The starting design is an antibody Fv directed at a metal-binding protein from Bacteroidota, possibly a single domain of it.

Target sequence: MIKHIDIDDVALHQKIKQKEIVYGGNHNLKIYGTLQCKSGKRMKRENRVFFKTIEQAKKNGYRPCGHCLRADYKNWKNGLV

Starting design: VH: QVQLVQSGAEVKKPGSSVKVSCKASGGIIFKQGISWVRQAPGQGLEWMGWIYQLFLVDNYAQKFQGRVIITADESSNTAYMELNSLKSEDTAVYYCAKDQEEIDVDPDTYPPGGFDIWGQGTMVTVSS VL: DIVLTQTPLSLPVSLGDQASISCRSSQSIDDDDGDNLLHWYLQKPGQSPKLLIYKASKRASGVPDRFSGSGSGTDFTLKISRVEAEDLGVYFCSQEDSSSKSTFGAGTKLELK

Here is the predicted structure of the unmutated complex.
Amino acid sequence: MIKHIDIDDVALHQKIKQKEIVYGGNHNLKIYGTLQCKSGKRMKRENRVFFKTIEQAKKNGYRPCGHCLRADYKNWKNGLV
Amino acid sequence: QVQLVQSGAEVKKPGSSVKVSCKASGGIIFKQGISWVRQAPGQGLEWMGWIYQLFLVDNYAQKFQGRVIITADESSNTAYMELNSLKSEDTAVYYCAKDQEEIDVDPDTYPPGGFDIWGQGTMVTVSS
Amino acid sequence: DIVLTQTPLSLPVSLGDQASISCRSSQSIDDDDGDNLLHWYLQKPGQSPKLLIYKASKRASGVPDRFSGSGSGTDFTLKISRVEAEDLGVYFCSQEDSSSKSTFGAGTKLELK
């Protein structure tokens, strides 16, 4: 898990290009989502974190976003994942 | 304050391509969501797609998928929209528009959204 | 894609009238958070669109308080308490979905009787 405040924009862009970062998340809400998410692209640096995999996000106690990962969120909410 | 200045009007033949530019000042296109929206004469607004270059993400309206390419050049602080295989129905004013940003310290508040800054528009005329 | 249906398509008014414009979405827009990414724009003749209302009810910078937005789920309304000459033009609603794709309504032309 990488905090946005701990990485500069050049390094961040390179890690996304290399697929070392694939998902974003909100540190305070413990929600992960896609980098295309309407909320994630506008989130402030101090709230944003990054993950390589869904498994990494889940290990850190993050739940799927109810907007951009709606199917996964419904399964999580119902206790299936 | 961000301003978006677009390239000049173009006249094209059917089957050709057009590439419209959108240069930002007072902001950094690399870190901003940029959409392209068109308007045919006497018609409504039609969202075409967007890019967010920092995250290497884009998305397109299904109608334009495979025909439109949206890019950005960090060094020139300029976004581009290229539309291929032009038809007379593509005659329109093409706008670039920037997502509204809000600095919000409340962790439960999502960004506001909406296009707060628009380019002046670029008329593209496709005629035989 | 989410379809936005605006009514009416044309709204003739006299100056000083109250005006009301409806936007209905084909799917519920983000009710769980209470934040609806439903926006309103005004386009005056020969101009670029201008953001009026964002998140269904919040006025953009410099927008007079005679403009108000309301609604949630699928039904949204823009109201103008007293129409002024500078309010004439075409009003568009728009929404942004979870994958940052946007759609616009067809527009409502506010015009003098």
């Amino acid at each position: 898990m990488i905090k946005h405040i701990d990485i500069d924009d050049v390094a961040l862009h390179q890690k996304i290009k290399q697929k070392e970062i694939v998902y974003g998340g909100n540190h305070n809400l413990k929600i992960y989502g896609t980098l295309q998410c309407k909320s994630g692209k506008r989130m402030k640096r101090e709230n944003r974190v990054f993950f390589k995999t869904i498994e990494q996000a889940k290990k850190n106690g993050y739940r799927p976003c109810g907007h951009c990962l709606r199917a996964d969120y419904k399964n999580w909410k119902n206790g299936l994942v | 304050q961000v301003q978006l200045v677009q390239s000049g009007a173009e006249v094209k033949k059917p089957g050709s391509s057009v590439k419209v530019s959108c240069k930002a000042s007072g902001g950094i296109i690399f870190k901003q969501g940029i959409s392209w929206v068109r308007q045919a004469p006497g018609q409504g607004l039609e969202w075409m797609g967007w890019i967010y270059q920092l995250f290497l993400v884009d998305n397109y309206a299904q109608k334009f998928q495979g025909r439109v390419i949206i890019t950005a050049d960090e060094s020139s602080n300029t976004a581009y929209m290229e539309l291929n295989s032009l038809k007379s129905e593509d005659t329109a004013v093409y706008y670039c528009a920037k997502d509204q940003e809000e600095i919000d310290v409340d962790p439960d508040t999502y960004p506001p959204g909406g296009f707060d800054i628009w380019g002046q528009g670029t008329m593209v005329t496709v005629s035989s | 894609d989410i379809v936005l249906t605006q009514t009416p398509l044309s709204l003739p008014v006299s100056l000083g009238d109250q005006a009301s414009i409806s936007c209905r979405s084909s799917q519920s827009i983000d009710d769980d958070d209470g934040d609806n990414l439903l926006h309103w724009y005004l386009q005056k003749p020969g101009q670029s669109p201008k953001l009026l209302i964002y998140k269904a009810s919040k006025r953009a910078s410099g927008v007079p308080d005679r403009f108000s937005g309301s609604g949630s789920g699928t039904d949204f309304t823009l109201k103008i308490s007293r129409v002024e000459a500078e309010d004439l033009g075409v009003y568009f609603c728009s929404q942004e979905d979870s994958s940052s794709k946007s759609t616009f309504g067809a527009g409502t032309k506010l015009e003098l009787k």

H: and L: mark the binder's heavy and light chains, numbered sequentially rather than by an antibody scheme. Residues without a prefix are the target's. Structures and the effects of mutations are all computed, not measured.

The CDR-H2 loop lays H:Leu54, H:Phe55 and H:Leu56 against the target helix bearing Leu12, His13 and Ile16, with H:Phe55 also reaching Leu35, Arg48 and Phe50. H:Phe30 rests on His13, and H:Lys31 pairs with Asp9. At a second, basic helix, H:Asp99 and L:Glu96 form salt bridges with Lys41 and Arg42. This design is the first lead.

## Mutant 1

Do H:tryptophan 50 to threonine and H:phenylalanine 55 to tryptophan raise predicted binding?

Result: They don't; they lower it sharply. H:Trp50 lies against Lys41, a contact the small threonine cannot hold. H:Trp55 reaches Lys41 but gives up Ile16. Either loss could be responsible.

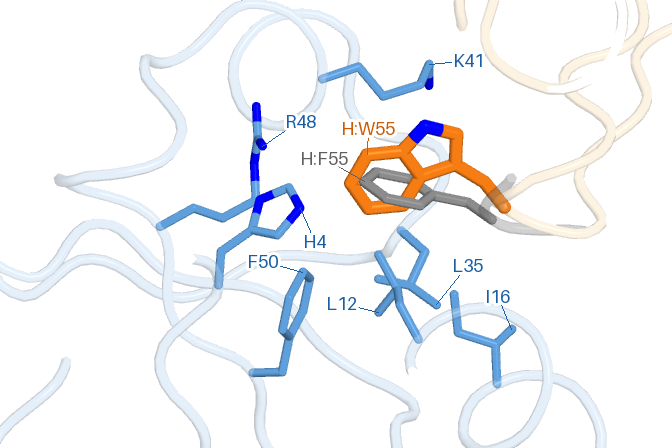
H:Phe55 to tryptophan near Ile16, Leu35, Lys41 and Phe50, with the old side chain gray, the new one orange and target residues blue. Only one of the repeated predictions is pictured each time, with dashes for its possible hydrogen bonds; the description keeps to bonds found in a majority of the models.

## Mutant 2

How does predicted affinity respond to H:aspartate 104 to glutamate, H:proline 111 to histidine and L:leucine 37 to aspartate?

Result: It holds steady. L:Asp37 adds a salt bridge to Lys38, H:His111 trades Arg42 for Ser39 and His67, and H:104 stays peripheral. Two hydrogen bonds disappear elsewhere, perhaps cancelling any gain.

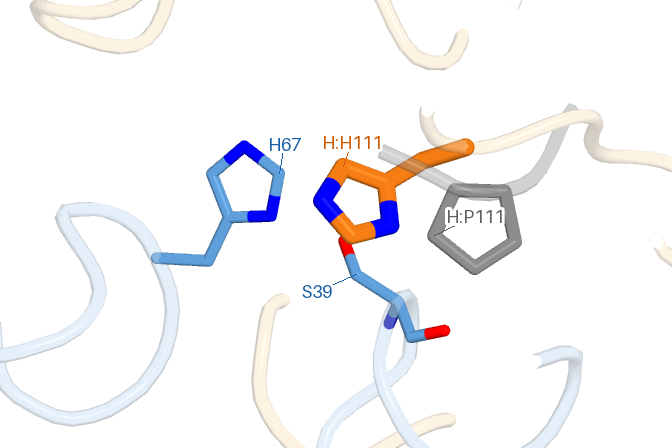
H:Pro111 to histidine beside Ser39 and His67, with the old binder laid onto the new pose.

## Mutant 3

With H:proline 107 to isoleucine and L:aspartate 97 to leucine, would modelled binding get stronger?

Result: No, it stays about the same. H:107 loses only glancing contacts. L:Leu97 finds His67, but L:Glu96 switches its salt bridge from Lys41 to Lys38, suggesting reshuffling without net gain.

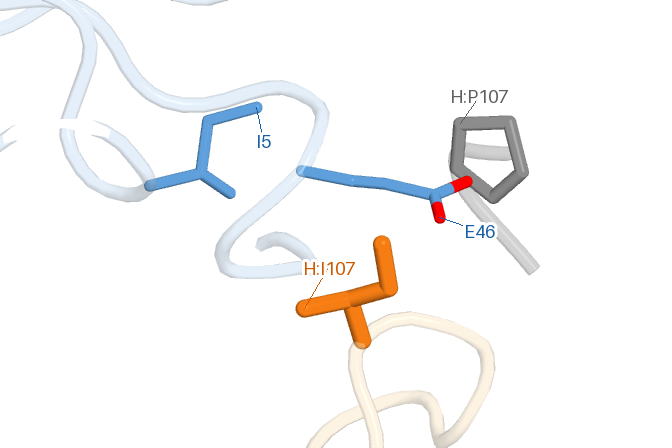
H:Pro107 to isoleucine with Ile5 and Glu46, the old binder laid onto the new pose.

## Mutant 4

Do H:proline 111 to leucine and H:glycine 113 to leucine affect predicted binding?

Result: They seem to: it weakens. H:111 leaves Arg42 for His67, while H:113 still only grazes Arg42. Mutant 2 tolerates a similar shift, so the cost may lie in loop shape, which proline and glycine strongly influence.

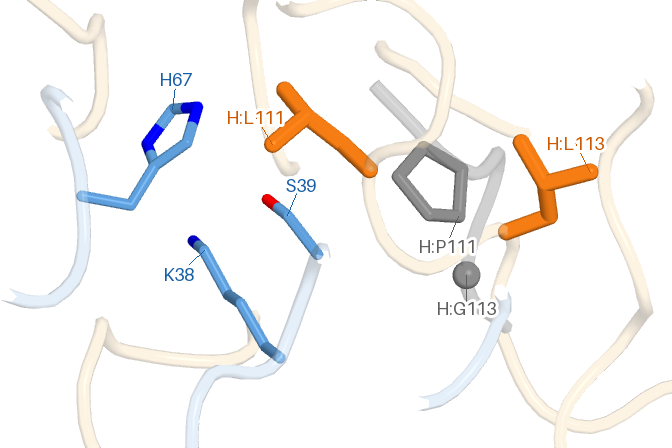
H:Pro111 and H:Gly113 to leucine near Lys38, Ser39 and His67, with the old binder laid onto the new pose.

## Mutant 5

After H:phenylalanine 30 to leucine and H:aspartate 108 to proline, does computed binding go down?

Result: Yes, it does. Leucine only brushes His13, where the phenylalanine ring sits firmly. H:108 stays marginal beside Leu29, though proline could constrain its loop.

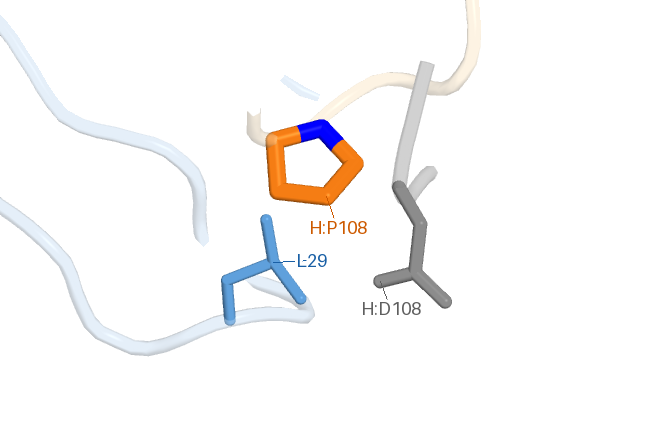
H:Asp108 to proline beside Leu29.

## Mutant 6

Is H:leucine 56 to valine with L:glutamate 96 to alanine predicted to be beneficial, detrimental or neutral?

Result: Strongly detrimental, and the binder can no longer be placed reliably. Valine shortens a side chain spanning His13, Ile16 and Lys17, while alanine removes the charge that pairs with Lys41 and Arg42. Both patches probably suffer.

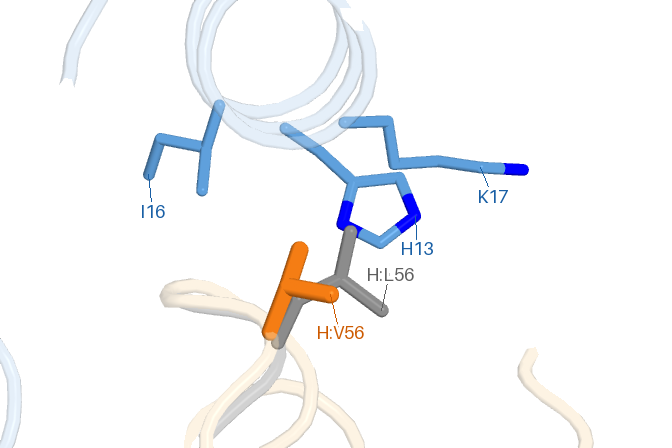
H:Leu56 to valine with His13, Ile16 and Lys17.

## Mutant 7

Do H:aspartate 58 to glutamine, L:leucine 37 to isoleucine and L:glutamate 96 to glycine raise predicted binding?

Result: They don't; it drops steeply, leaving the pose uncertain. In the lead, H:Asp58 makes a backbone hydrogen bond with Gln36, and L:Leu37 touches Lys38. Losing L:Glu96, as in mutant 6, is a likely culprit, though never tested alone.

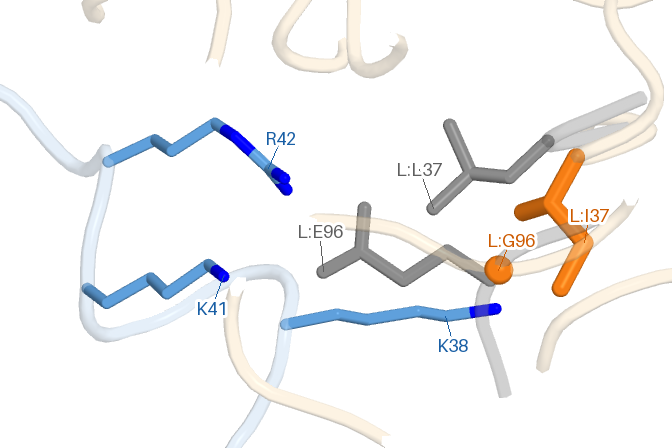
L:Glu96 to glycine and L:Leu37 to isoleucine near Lys38, Lys41 and Arg42, with the mutant laid onto the earlier pose.

## Mutant 8

What happens to predicted affinity with L:leucine 37 to isoleucine and L:serine 99 to aspartate?

Result: It holds steady. Isoleucine keeps the Lys38 contact, so it probably does not explain mutant 7. L:Asp99 remains at the fringe, skimming Gln36 and now Cys68.

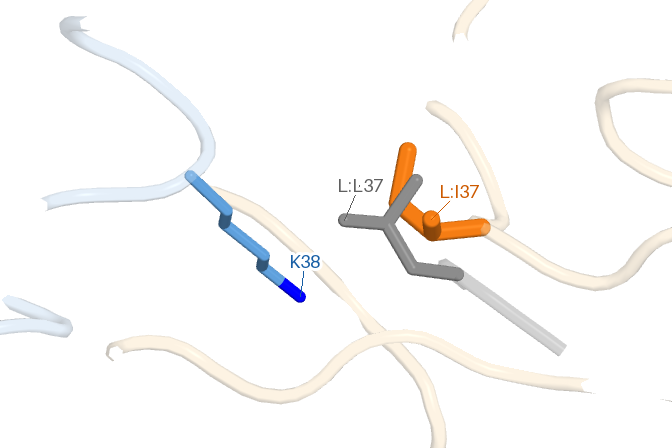
L:Leu37 to isoleucine beside Lys38.

## Mutant 9

With H:phenylalanine 30 to tyrosine and H:aspartate 99 to glutamate, would modelled binding get stronger?

Result: No, it weakens instead. H:Glu99 preserves both salt bridges to Lys41 and Arg42, but H:Tyr30 slips away from close contact with His13. An aromatic ring alone may not suffice there.

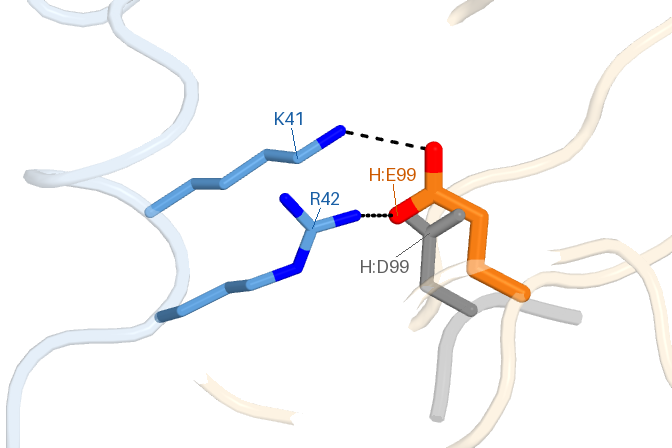
H:Asp99 to glutamate with Lys41 and Arg42.

## Mutant 10

Do H:leucine 54 to phenylalanine and H:aspartate 99 to threonine affect predicted binding?

Result: They seem to: it weakens greatly, and no dependable pose emerges. Phenylalanine may fit poorly in leucine's place against Asp9 and Leu12, and neutral threonine cannot form salt bridges with Lys41 and Arg42.

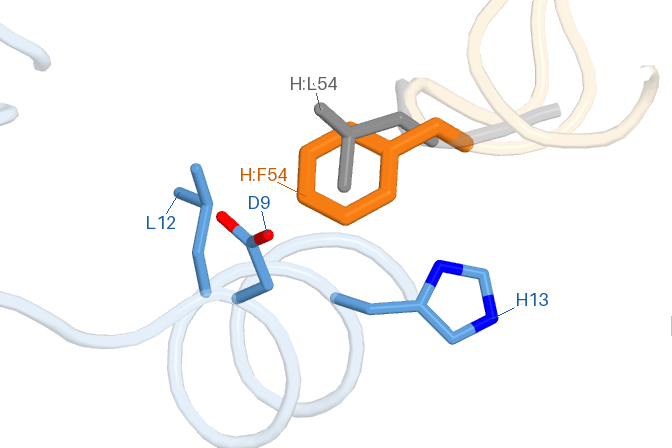
H:Leu54 to phenylalanine with Asp9, Leu12 and His13.

## Mutant 11

After H:glutamine 53 to tyrosine, H:tyrosine 110 to serine and L:serine 100 to glutamine, does computed binding go down?

Result: Yes, a long way, and the docking becomes unreliable. In the lead, H:Gln53 makes a backbone hydrogen bond with His13, H:Tyr110 covers Ser39, and L:Ser100 bonds to the backbone of Gln36 and Lys38. Glutamine may be too long for that last niche, but the mutations cannot be separated.

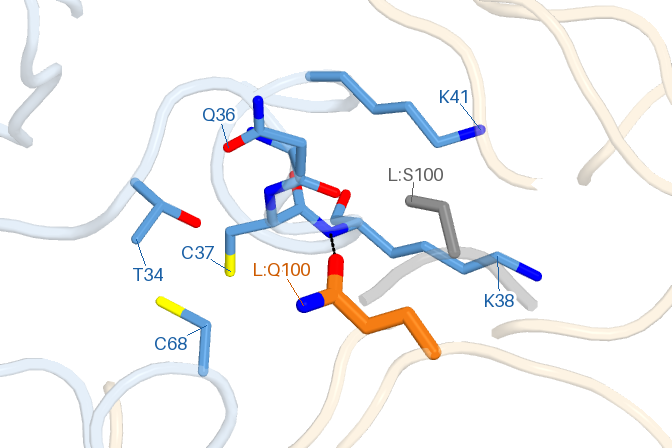
L:Ser100 to glutamine near Gln36, Lys38 and Lys41.

## Mutant 12

Is H:phenylalanine 30 to glutamine with H:aspartate 104 to tryptophan predicted to be beneficial, detrimental or neutral?

Result: Detrimental. H:Gln30 lets go of His13, and H:Gln53 loses its hydrogen bond there too. H:Trp104 gives up a faint contact with Lys44 and finds no lasting replacement.

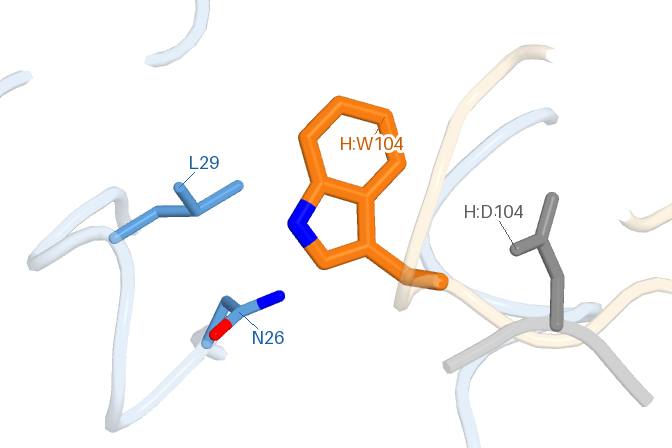
H:Asp104 to tryptophan with Asn26 and Leu29, the old binder laid onto the new pose.

## Mutant 13

Do H:phenylalanine 30 to serine and H:valine 57 to isoleucine raise predicted binding?

Result: They don't; they lower it. H:Ile57 retains Leu35 and Gln36, but H:Ser30 abandons His13, and CDR-H2 loosens from that helix. Every replacement of H:Phe30 weakens the His13 contact and accompanies a setback, which implicates it despite the partner mutations.

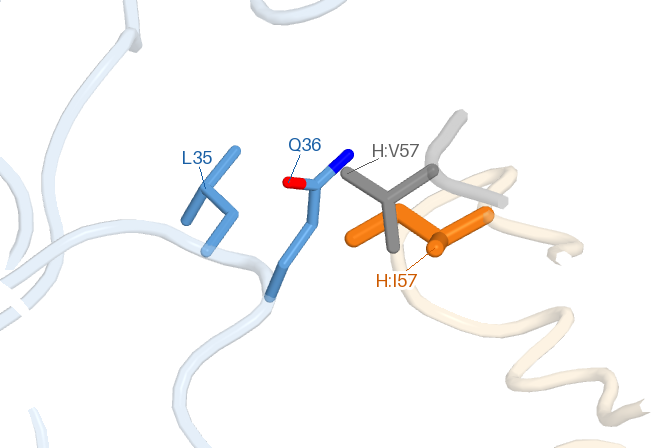
H:Val57 to isoleucine beside Leu35 and Gln36.

## Mutant 14

How does predicted affinity respond to H:leucine 54 to arginine and H:leucine 56 to valine?

Result: It falls sharply. H:Arg54 loses leucine's contacts with Asp9, Leu12 and His13 and approaches Arg45 and Arg48, which should repel it. H:Val56 no longer reaches Ile16, and the bridge from H:Lys31 to Asp9 breaks.

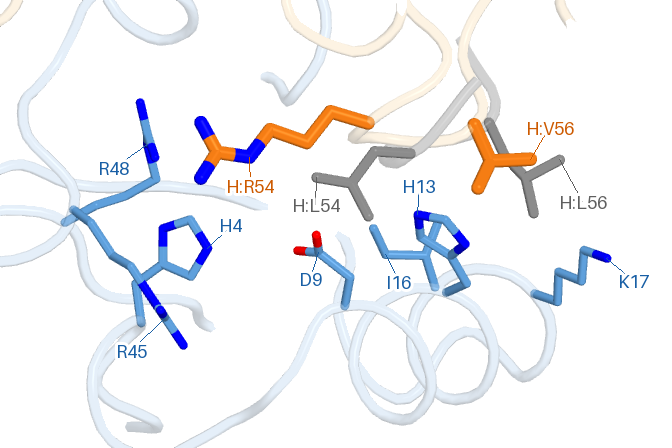
H:Leu54 to arginine and H:Leu56 to valine near His13, Ile16, Arg45 and Arg48.

## Mutant 15

With H:valine 105 to serine and L:serine 99 to methionine, would modelled binding get stronger?

Result: Yes, and this mutant becomes the current lead. Serine at L:99 merely skims Gln36, whereas the long, nonpolar methionine settles against Cys68, a plausible source of the gain. H:105 sheds a faint contact with Lys44, and could also help by exposing less greasy surface.

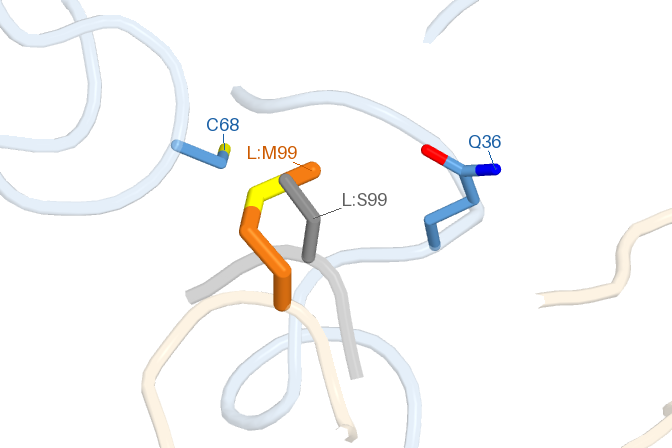
L:Ser99 to methionine beside Gln36 and Cys68.

## Mutant 16

Do H:glycine 33 to glutamate and H:valine 57 to threonine affect predicted binding?

Result: They seem to: it improves, and both join the current lead. Where glycine makes no steady contact, H:Glu33 forms salt bridges with Lys41 and Arg42, while H:Asp99 and L:Glu96 release Lys41. H:Tyr52 and H:Phe55 also close around that lysine. H:Thr57, shaped like valine, keeps Leu35 and Gln36, so the new acid is the likelier contributor.

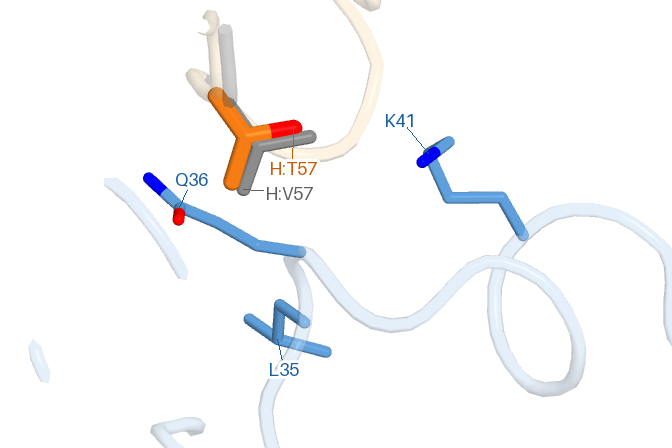
H:Val57 to threonine with Leu35, Gln36 and Lys41.

## Mutant 17

After H:aspartate 58 to asparagine, H:aspartate 104 to threonine and H:tyrosine 110 to glutamate, does computed binding go down?

Result: No, it goes up, and all three are kept. H:Asn58 retains the backbone hydrogen bond with Gln36, H:104 remains out of contact, and H:Glu110 gives up Ser39. The contacts do not explain the gain.

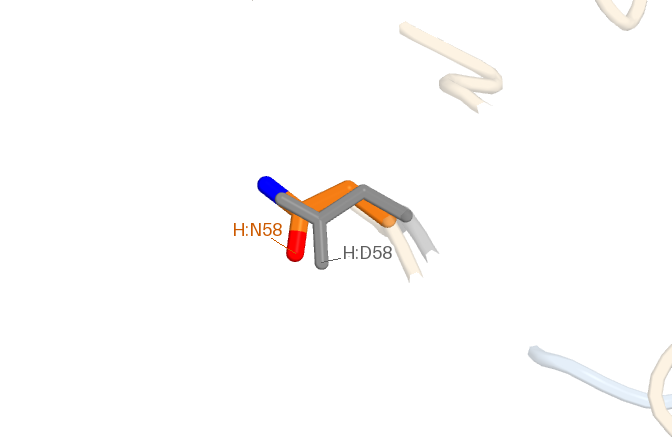
H:Asp58 to asparagine, with no target residue close enough to be drawn.

## The final design

Mutant 17 is the best overall, with a confidently modelled interface and predicted binding far better than the start. It carries H:Glu33, H:Thr57, H:Asn58, H:Thr104, H:Ser105, H:Glu110 and L:Met99, the last now lying against Gln36.

Final sequence: VH: QVQLVQSGAEVKKPGSSVKVSCKASGGIIFKQEISWVRQAPGQGLEWMGWIYQLFLTNNYAQKFQGRVIITADESSNTAYMELNSLKSEDTAVYYCAKDQEEITSDPDTEPPGGFDIWGQGTMVTVSS VL: DIVLTQTPLSLPVSLGDQASISCRSSQSIDDDDGDNLLHWYLQKPGQSPKLLIYKASKRASGVPDRFSGSGSGTDFTLKISRVEAEDLGVYFCSQEDSMSKSTFGAGTKLELK

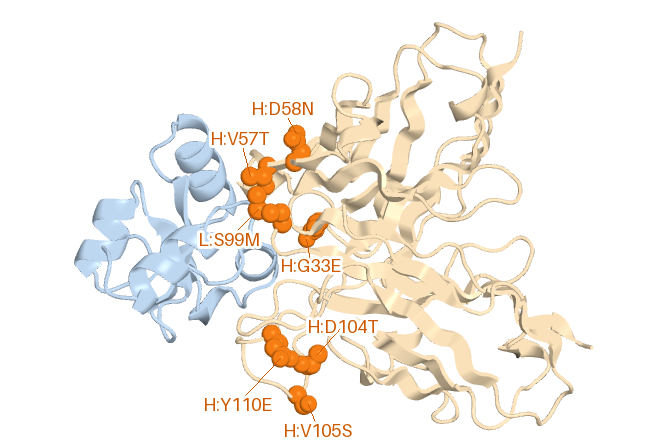
The final complex, target pale blue and binder pale orange, with side chains that differ from the start as orange spheres.

## What this target wants

Since every mutant combines mutations, the role of each position is an inference. Around Leu12, His13 and Ile16, the predictions favor closely fitted nonpolar side chains: phenylalanine at H:30 and H:55, and leucine at H:54 and H:56. At Lys41 and Arg42 they favor acids at H:33, H:99 and L:96, with H:Trp50 and H:Tyr52 flanking the lysine. Small, polar L:Ser100 and the longer L:Met99 suit the neighboring stretch around Gln36, while H:57 accepts threonine and H:104 has room for variation.

The predictions argue against replacing H:Phe30, shortening H:Leu56, shrinking H:Trp50, stripping the charge from H:Asp99 or L:Glu96, and putting an aromatic ring or a positive charge at H:54.